Researcher: The target is an F5/8 type C domain-containing protein from Planctomycetota: MAWRERLLIGRPVDYNAAGMKGLWAWFLGCAIPLAGCGPVPLYAPSAGGYLGPSITPRRRWVLSGTLAGPALAVDGDLVTAARAARDQLDAHLIIDLKEPCVFQSVIIDHGAAAGGHCRLVALDTSVDGTRWRRRYAAAGTRRVTVLCLPEVVLARYVRLRCVVPGPGRWTIAEVYLQ

The starting antibody Fv, numbered sequentially along each chain, is: VH: QVQLKQSDAELVKPGASVKISCKASGYTFTDYLLHWVKQKPEQGLDWIGYIYPEMGNTKYNEKFKDKVTLTADKSSSTASMHLNSLTSEDSAVYFCKRDSRKEHYWGQGTTLTVSS VL: DILMTQSHKFMSTSVGDRVSITCKASQDLYDDLAWYQQKPGRSPKVLIYSASKRHTGVPDRFTGSGSGTDFTLTISNVQSEDLTDYFCQQIKTDRLTFGVGTKLELK

The two are predicted to dock like this:
């Protein structure tokens, strides 16, 4: 079945980050029945929860796409960010993980700026960088958007697309996979 | 309210270079991409590229990559397109535009004539 | 890149007629298409966005339709000021591509 980029596919998950409550709220929608997407610390390898290759270190990732400053989304500094122009057509970020990895969630920290999220964000994946499969789409939230996938995916390339613009410029201060 | 005001028509000799400017007003210049488009009467519209003024990053159509350089000056809210090594094939009307799904703002156009 | 094709470069019509201009995309756009009117010596003016939504101030006689790869601009009750150029633009990607245009001429 072909994906439609402007259609919402799957279940939206809303999260807000704030202190200790923010971490729990971050996992709240993911803690509901779907294994593999919850408050599990990243210290454990995927051997107990996920089959397949571990996620590569972020320092190895190569970022591209249409956002300005794509590498700023993985530099470890919440003051810097990859950013879209307002109402930018085809606003997306591509992450080359360098090797196929298994994961079940994507975590986007928009930083301190208000309105850095988009109203609808979509996740596409690829193993070869040319053929893409839509995996999920959900409403974005301030300050942190979490995409909790219904199942584990294997991919080398991850593409995040802002399908419906938010109140400001789409801003990705940091991005993580789990 | 949004206005894109382009520089005046240019008449230049082959081999020369030219700079066409686009001054933006009525919106926050650094918030939006600014595109450039070439129009020849019987060849339609060709997208040249864009600049994102906040960071100065650009994207070019491969046809124009070696012909065109896009810049932006935040302090004057002015984008510029520099064309080098002009030939008669560069004679056209050039537009700047701010584009989105709904709003499509165009400059008035700058006619470039390269005398043969 | 997404190729935009307008099959008719010229179309003859009369004041009061109904005319339809077509645009075909090489890829599925869903509804990410805009229509422009351009008068000689002027910059383009947007008529239709999102395939079928009339831009502010555009007369009701201009109607956009279609989705996917096949799109139509219909002008009902053609007026003399409508005898000019019309072209489409895909608005799906940040690499802008345009139809070559269709010129409406009198009779």
């Amino acid at each position: 079945m072909a994906w439609r980029e402007r259609l919402l596919i799957g279940r939206p998950v809303d999260y807000n980050a704030a202190g200790m409550k923010g971490l729990w709220a971050w996992f709240l929608g993911c803690a509901i029945p779907l294994a593999g997407c919850g408050p599990v610390p990243l210290y454990a390898p995927s051997a107990g929860g996920y089959l397949g290759p571990s996620i590569t270190p972020r320092r190895r990732w190569v970022l591209s796409g249409t956002l300005a400053g794509p590498a700023l989304a993985v530099d470890g500094d919440l003051v810097t960010a990859a950013r879209a122009a307002r109402d930018q057509l085809d606003a997306h970020l591509i992450i080359d993980l360098k090797e196929p990895c298994v994961f079940q969630s994507v975590i986007i920290d928009h930083g301190a700026a208000a309105g850095g999220h988009c109203r609808l964000v979509a996740l596409d994946t690829s193993v070869d960088g040319t053929r893409w499969r839509r995996r999920y789409a959900a409403a974005g939230t301030r300050r942190v958007t979490v995409l909790c996938l219904p199942e584990v995916v294997l991919a080398r390339y991850v593409r995040l697309r802002c399908v419906v613009p938010g109140p400001g410029r789409w801003t990705i201060a940091e991005v993580y996979l789990q | 309210q949004v206005q894109l005001k382009q520089s005046d028509a240019e008449l230049v000799k082959p081999g020369a270079s030219v700079k066409i400017s686009c001054k933006a007003s009525g919106y926050t210049f650094t918030d939006y991409l600014l595109h450039w488009v070439k129009q020849k009467p019987e060849q339609g519209l060709d997208w040249i590229g864009y600049i994102y003024p906040e960071m100065g990053n650009t994207k070019y159509n491969e046809k124009f990559k070696d012909k065109v350089t896009l810049t932006a000056d935040k302090s004057s809210s002015t984008a510029s397109m520099h064309l080098n090594s002009l030939t008669s094939e560069d004679s056209a009307v050039y537009f700047c535009k701010r584009d989105s799904r709904k709003e499509h703002y165009w400059g008035q156009g700058t006619t470039l004539t390269v005398s043969s | 890149d997404i190729l935009m094709t307008q099959s008719h470069k010229f179309m003859s019509t009369s004041v009061g007629d109904r005319v339809s201009i077509t645009c075909k995309a090489s890829q599925d756009l869903y509804d990410d298409l805009a229509w422009y009117q351009q008068k000689p010596g002027r910059s383009p003016k947007v008529l239709i966005y999102s395939a079928s939504k009339r831009h502010t101030g555009v007369p009701d006689r201009f109607t956009g339709s279609g989705s996917g790869t096949d799109f139509t601009l219909t002008i009902s009750n053609v007026q003399s000021e409508d005898l000019t150029d019309y072209f489409c633009q895909q608005i799906k990607t940040d690499r802008l591509t345009f139809g070559v245009g269709t010129k409406l001429e009198l009779k």

Modeller: All the structures and binding effects discussed here are predicted by computation rather than measured in a laboratory.

Researcher: The first trial is heavy-chain M55→E, in CDR-H2. What happens?

Modeller: Predicted affinity rises sharply, and this becomes the template. Methionine rests against target A68. Glutamate keeps that contact and adds a salt bridge to target R169, which gives up its bridges to heavy-chain D31 and E54. Heavy-chain Y32 also settles against target D87. Position 55 seems a favorable place from which to meet the arginine's positive charge.

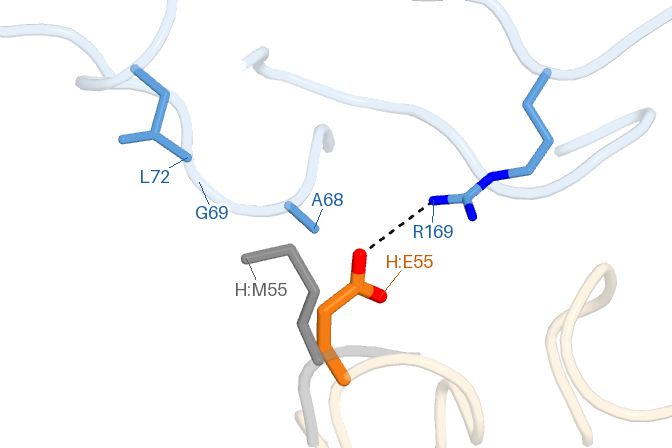
Heavy-chain M55→E near target A68, G69, L72 and R169, with the old side chain gray, the new one orange and target residues blue. Each close-up shows one of several predicted models, with close polar atoms joined by dashes; only those that persist from model to model count as bonds in the text.

Researcher: What about heavy-chain E55→D together with light-chain I91→L and D94→S, both in CDR-L3?

Modeller: That ranks far worse, so the template stays. The shorter aspartate only grazes target A68 and G69, and target R169 returns to heavy-chain D31 and E54. Light-chain L91 loses most of isoleucine's contact with target L89. Light-chain S94 removes a negative charge near target D90 and hydrogen-bonds to the backbone of target L89, but the combination still loses. Reach at heavy-chain 55 may matter, though this trial doesn't isolate it.

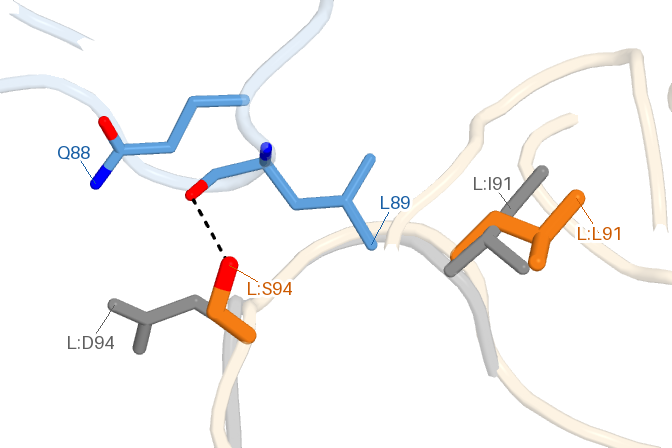
Light-chain D94→S and I91→L near target Q88 and L89, with the old binder laid onto the new pose.

Researcher: And light-chain I91→G alone?

Modeller: Computed binding goes down steeply. Isoleucine makes a hydrophobic contact with target L89, whereas glycine has no side chain to offer and makes a loop more flexible. Either could matter in this template, but the variant has no reliable pose to inspect.

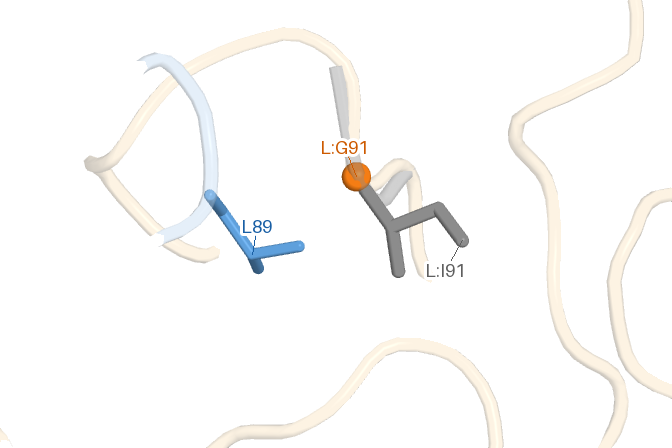
Light-chain I91→G near target L89, with the variant laid onto the earlier design's pose.

Researcher: How does heavy-chain D31→V, in CDR-H1, fare?

Modeller: Predicted affinity falls a long way. The aspartate lies against target R86, and their backbones share a hydrogen bond. Valine is branched and nonpolar, plausibly a poor neighbor for arginine, and the prediction no longer places the antibody with confidence.

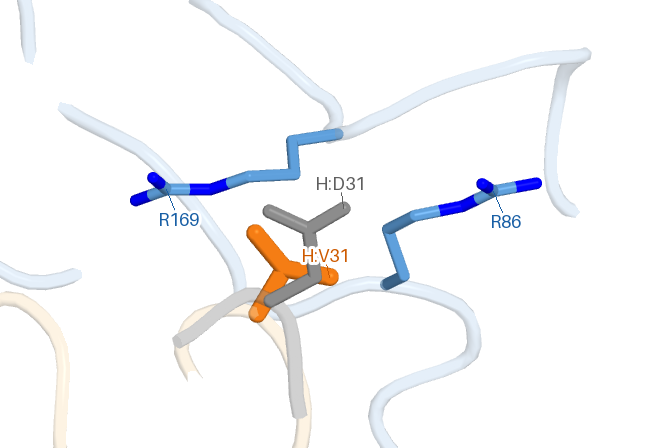
Heavy-chain D31→V near target R86 and R169, with the variant laid onto the earlier design's pose.

Researcher: What does heavy-chain D31→G do?

Modeller: It ranks far worse too, with an uncertain pose. Glycine could in principle keep the backbone hydrogen bond to target R86, and it is too small to crowd anything. That suggests the aspartate side chain itself contributes, through contact, charge or support for the loop's shape.

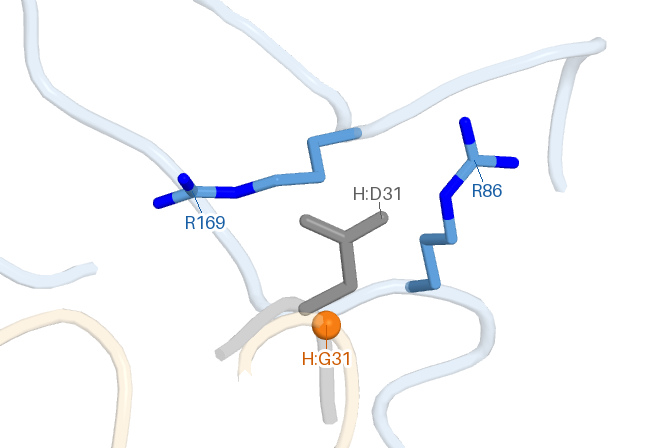
Heavy-chain D31→G with target R86 and R169.

Researcher: Suppose heavy-chain D31→N comes with light-chain I91→V and K92→R.

Modeller: Predicted affinity decreases greatly, and no dependable pose emerges. Asparagine keeps aspartate's size beside target R86 but drops its charge. Valine shortens the side chain against target L89, and arginine replaces a lysine that only brushes target D90. Each mutation looks conservative, and their effects can't be separated.

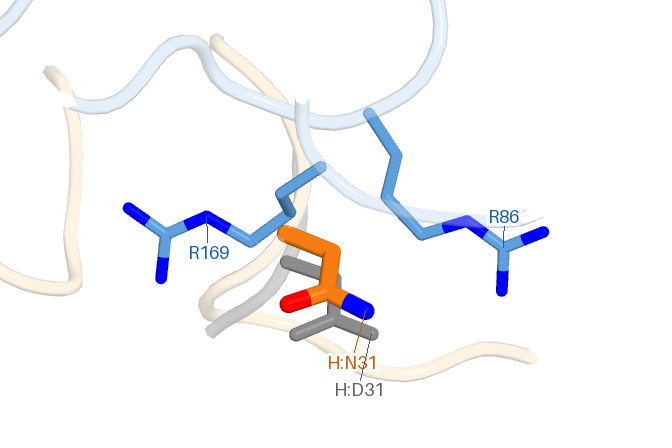
Heavy-chain D31→N near target R86 and R169, with the variant laid onto the earlier design's pose.

Researcher: What about light-chain Y30→K and D31→K, in CDR-L1, plus light-chain I91→G?

Modeller: Computed binding goes up, and all three join the template. Neither CDR-L1 position touches the target consistently, before or after, and light-chain G91 hardly meets target L89. The new contacts are on the heavy chain: T30 makes a backbone hydrogen bond to target R169, N57 rests on target A68, and Y52 trades target A84 for Q88.

Since the glycine alone ranks far worse, one or both lysine mutations apparently change its context. The added positive charge or altered loop shapes might be responsible, but direct contacts don't explain it.

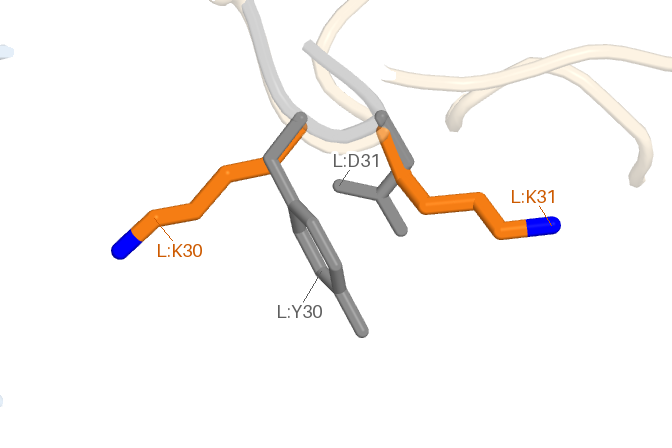
Light-chain Y30→K and D31→K, with the old binder laid onto the new pose and no target residue close enough to draw.

Researcher: Next is heavy-chain D31→E, L33→P and Y50→A, spanning CDR-H1 and CDR-H2.

Modeller: The combination ranks far worse and has no trustworthy pose. In the template, heavy-chain D31 touches target R86 and R169. Heavy-chain L33 sits against target A85 and Q88 and makes a backbone hydrogen bond to D87, while heavy-chain Y50 only skims target T66 and Q88. Proline restricts the backbone and lacks an amide hydrogen, so it is a reasonable suspect, though untested alone.

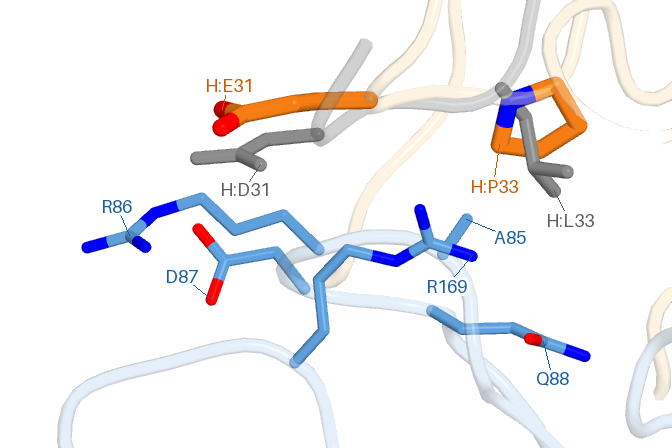
Heavy-chain D31→E and L33→P with target A85, R86, D87, Q88 and R169.

Researcher: And heavy-chain D99→N, in CDR-H3?

Modeller: Predicted affinity increases, and the mutation is carried forward. Both side chains make only glancing contact with target D87 and L89, but other binder residues gain. Heavy-chain R98 forms a salt bridge with target D87, heavy-chain S100 rests against that same aspartate, and light-chain D94 hydrogen-bonds to the backbone of target D90. Removing a negative charge near the target's aspartate probably lets the loop settle against it.

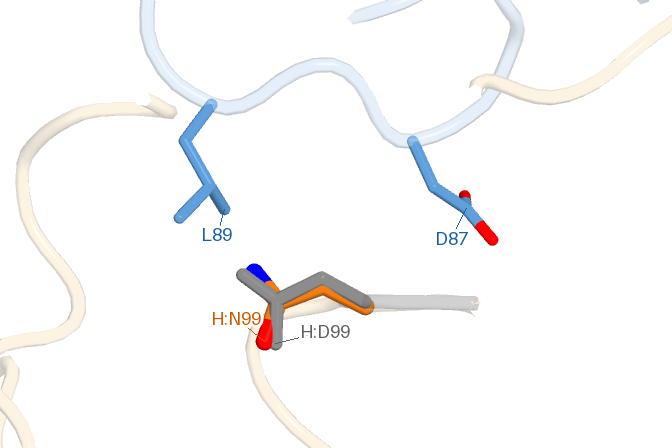
Heavy-chain D99→N with target D87 and L89.

Researcher: How does heavy-chain D31→E do by itself on this template?

Modeller: Predicted affinity falls, so aspartate stays. Glutamate keeps the backbone hydrogen bond to target R86 and even adds salt bridges to R86 and R169. Elsewhere, however, heavy-chain T30 loses its bond to target R169, heavy-chain Y32 leaves target D87, and heavy-chain Y52 shifts its hydrogen bonding from the backbone of target T66 to that of R83 and A84. The longer side chain seems to gain its salt bridges at the expense of the surrounding fit.

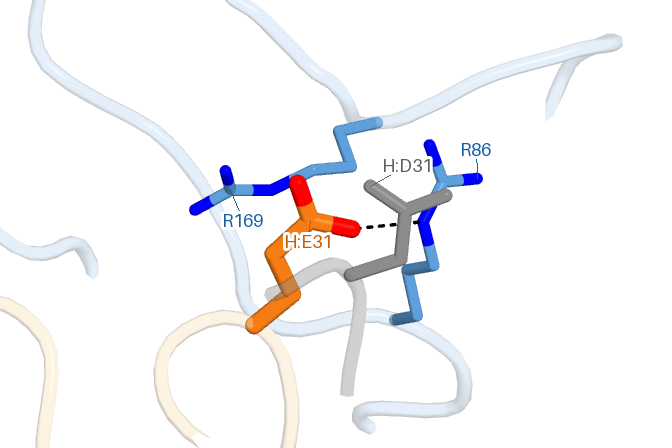
Heavy-chain D31→E with target R86 and R169.

Researcher: What comes of heavy-chain D31→S, Y32→D and N57→F?

Modeller: Computed binding goes down heavily, leaving the pose unresolved. Serine removes the charge beside the target's arginines. Aspartate replaces a ring lying against target R86 and D87, and could repel D87. Phenylalanine adds bulk where asparagine meets target A68. Any of these could contribute.

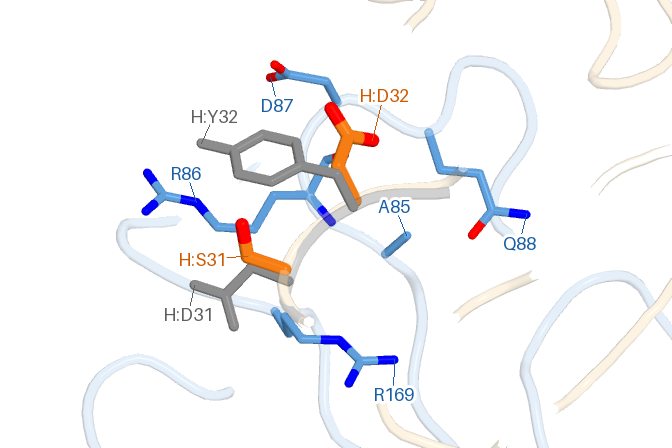
Heavy-chain D31→S and Y32→D near target A85, R86, D87, Q88 and R169, with the variant laid onto the earlier design's pose.

Researcher: Consider heavy-chain Y52→I, in CDR-H2, with light-chain K92→D and D94→N.

Modeller: This ranks far worse than the template. The tyrosine fits against target L67, A68, A85 and Q88, and hydrogen-bonds to Q88 and the backbone of T66. Isoleucine merely grazes target A68 and R169. Light-chain 92 stays marginal, while light-chain N94 keeps its contacts with target L89 but loses those with Q88 and D90. The bonds from heavy-chain T30 to target R169 and heavy-chain R98 to target D87 also disappear. The tyrosine is the most visible loss, though it can't be assigned the whole effect.

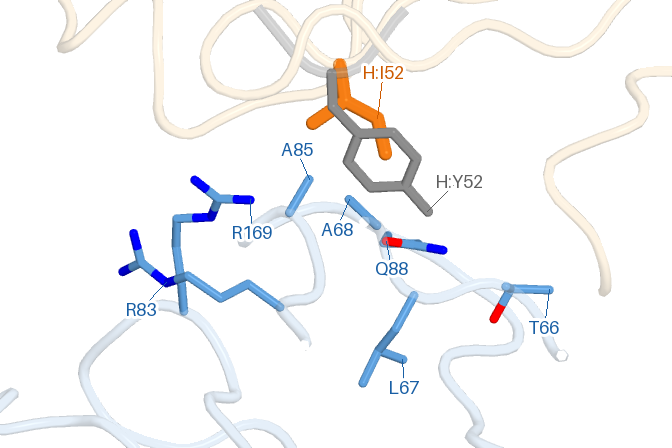
Heavy-chain Y52→I with target T66, L67, A68, R83, A85, Q88 and R169.

Researcher: What about heavy-chain D31→W?

Modeller: Predicted affinity decreases sharply, and the pose is again uncertain. Tryptophan can stack against arginine, but here it replaces a small acid touching target R86 and R169. Taken with valine, glycine and glutamate, it suggests that both size and charge matter at this position.

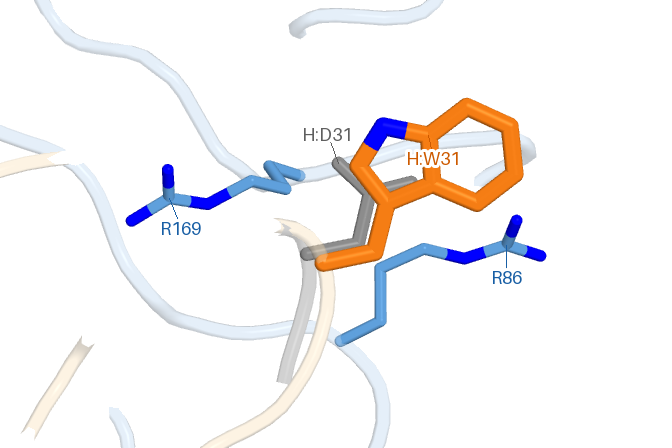
Heavy-chain D31→W near target R86 and R169, with the variant laid onto the earlier design's pose.

Researcher: And heavy-chain Y52→K?

Modeller: Computed binding goes down, so tyrosine remains. Lysine preserves the hydrogen bond to the backbone of target T66 and lies along A68, A84 and A85, but it loses L67 and Q88. Heavy-chain T30 and R98 again lose their bonds to the target. A long, flexible side chain with a polar tip appears to do only part of the ring's job.

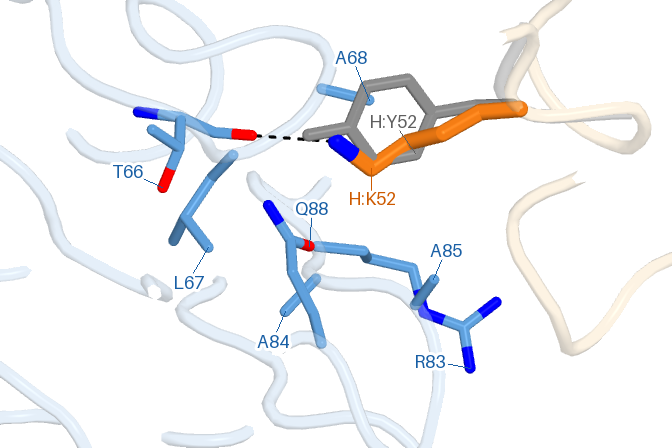
Heavy-chain Y52→K with target T66, L67, A68, R83, A84, A85 and Q88.

Researcher: How does heavy-chain Y32→Q, in CDR-H1, compare?

Modeller: Predicted affinity falls steeply. Tyrosine presents a broad, flat face to target R86 and D87, which glutamine probably can't reproduce despite being polar. No convincing pose is found, so that remains an inference.

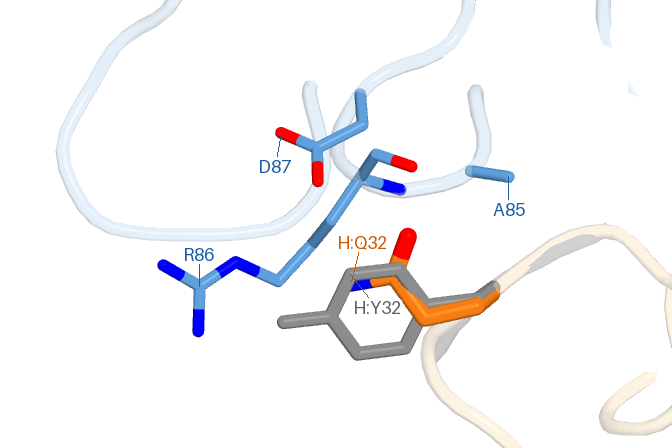
Heavy-chain Y32→Q near target A85, R86 and D87, with the variant laid onto the earlier design's pose.

Researcher: Which design comes out best overall?

Modeller: The one carrying heavy-chain M55→E and D99→N with light-chain Y30→K, D31→K and I91→G. It ranks far better than the start and has a confidently predicted interface. Its sequence is: VH: QVQLKQSDAELVKPGASVKISCKASGYTFTDYLLHWVKQKPEQGLDWIGYIYPEEGNTKYNEKFKDKVTLTADKSSSTASMHLNSLTSEDSAVYFCKRNSRKEHYWGQGTTLTVSS VL: DILMTQSHKFMSTSVGDRVSITCKASQDLKKDLAWYQQKPGRSPKVLIYSASKRHTGVPDRFTGSGSGTDFTLTISNVQSEDLTDYFCQQGKTDRLTFGVGTKLELK

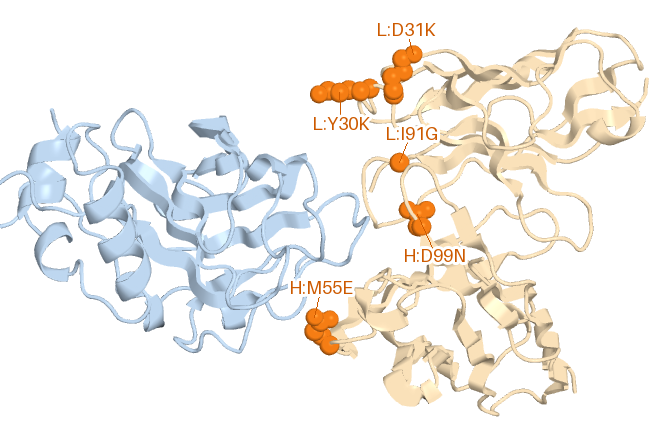
The whole final complex, with the target pale blue, the binder pale orange and side chains that differ from the start as orange spheres.

Researcher: So what does this target want from a binder?

Modeller: The predictions favor a close fit to its loops around T66 to A68 and A85 to D90, along with R169, mostly supplied by the heavy chain. They favor aspartate at heavy-chain 31 beside target R86, and glutamate at heavy-chain 55 to reach target R169. They also favor tyrosines at heavy-chain 32, against target R86 and D87, and at heavy-chain 52, which combines packing with hydrogen bonds. Near target D87, neutral asparagine is preferred to aspartate at heavy-chain 99, with heavy-chain R98 supplying the salt bridge.

Heavy-chain L33 against target A85 and Q88, and light-chain D94 along target Q88 to D90, add support, though neither is varied alone. Glycine at light-chain 91 is favored only in company with the CDR-L1 lysines. The predictions argue against replacing heavy-chain D31, giving up either of those tyrosines, or adding salt bridges that disturb the neighboring fit.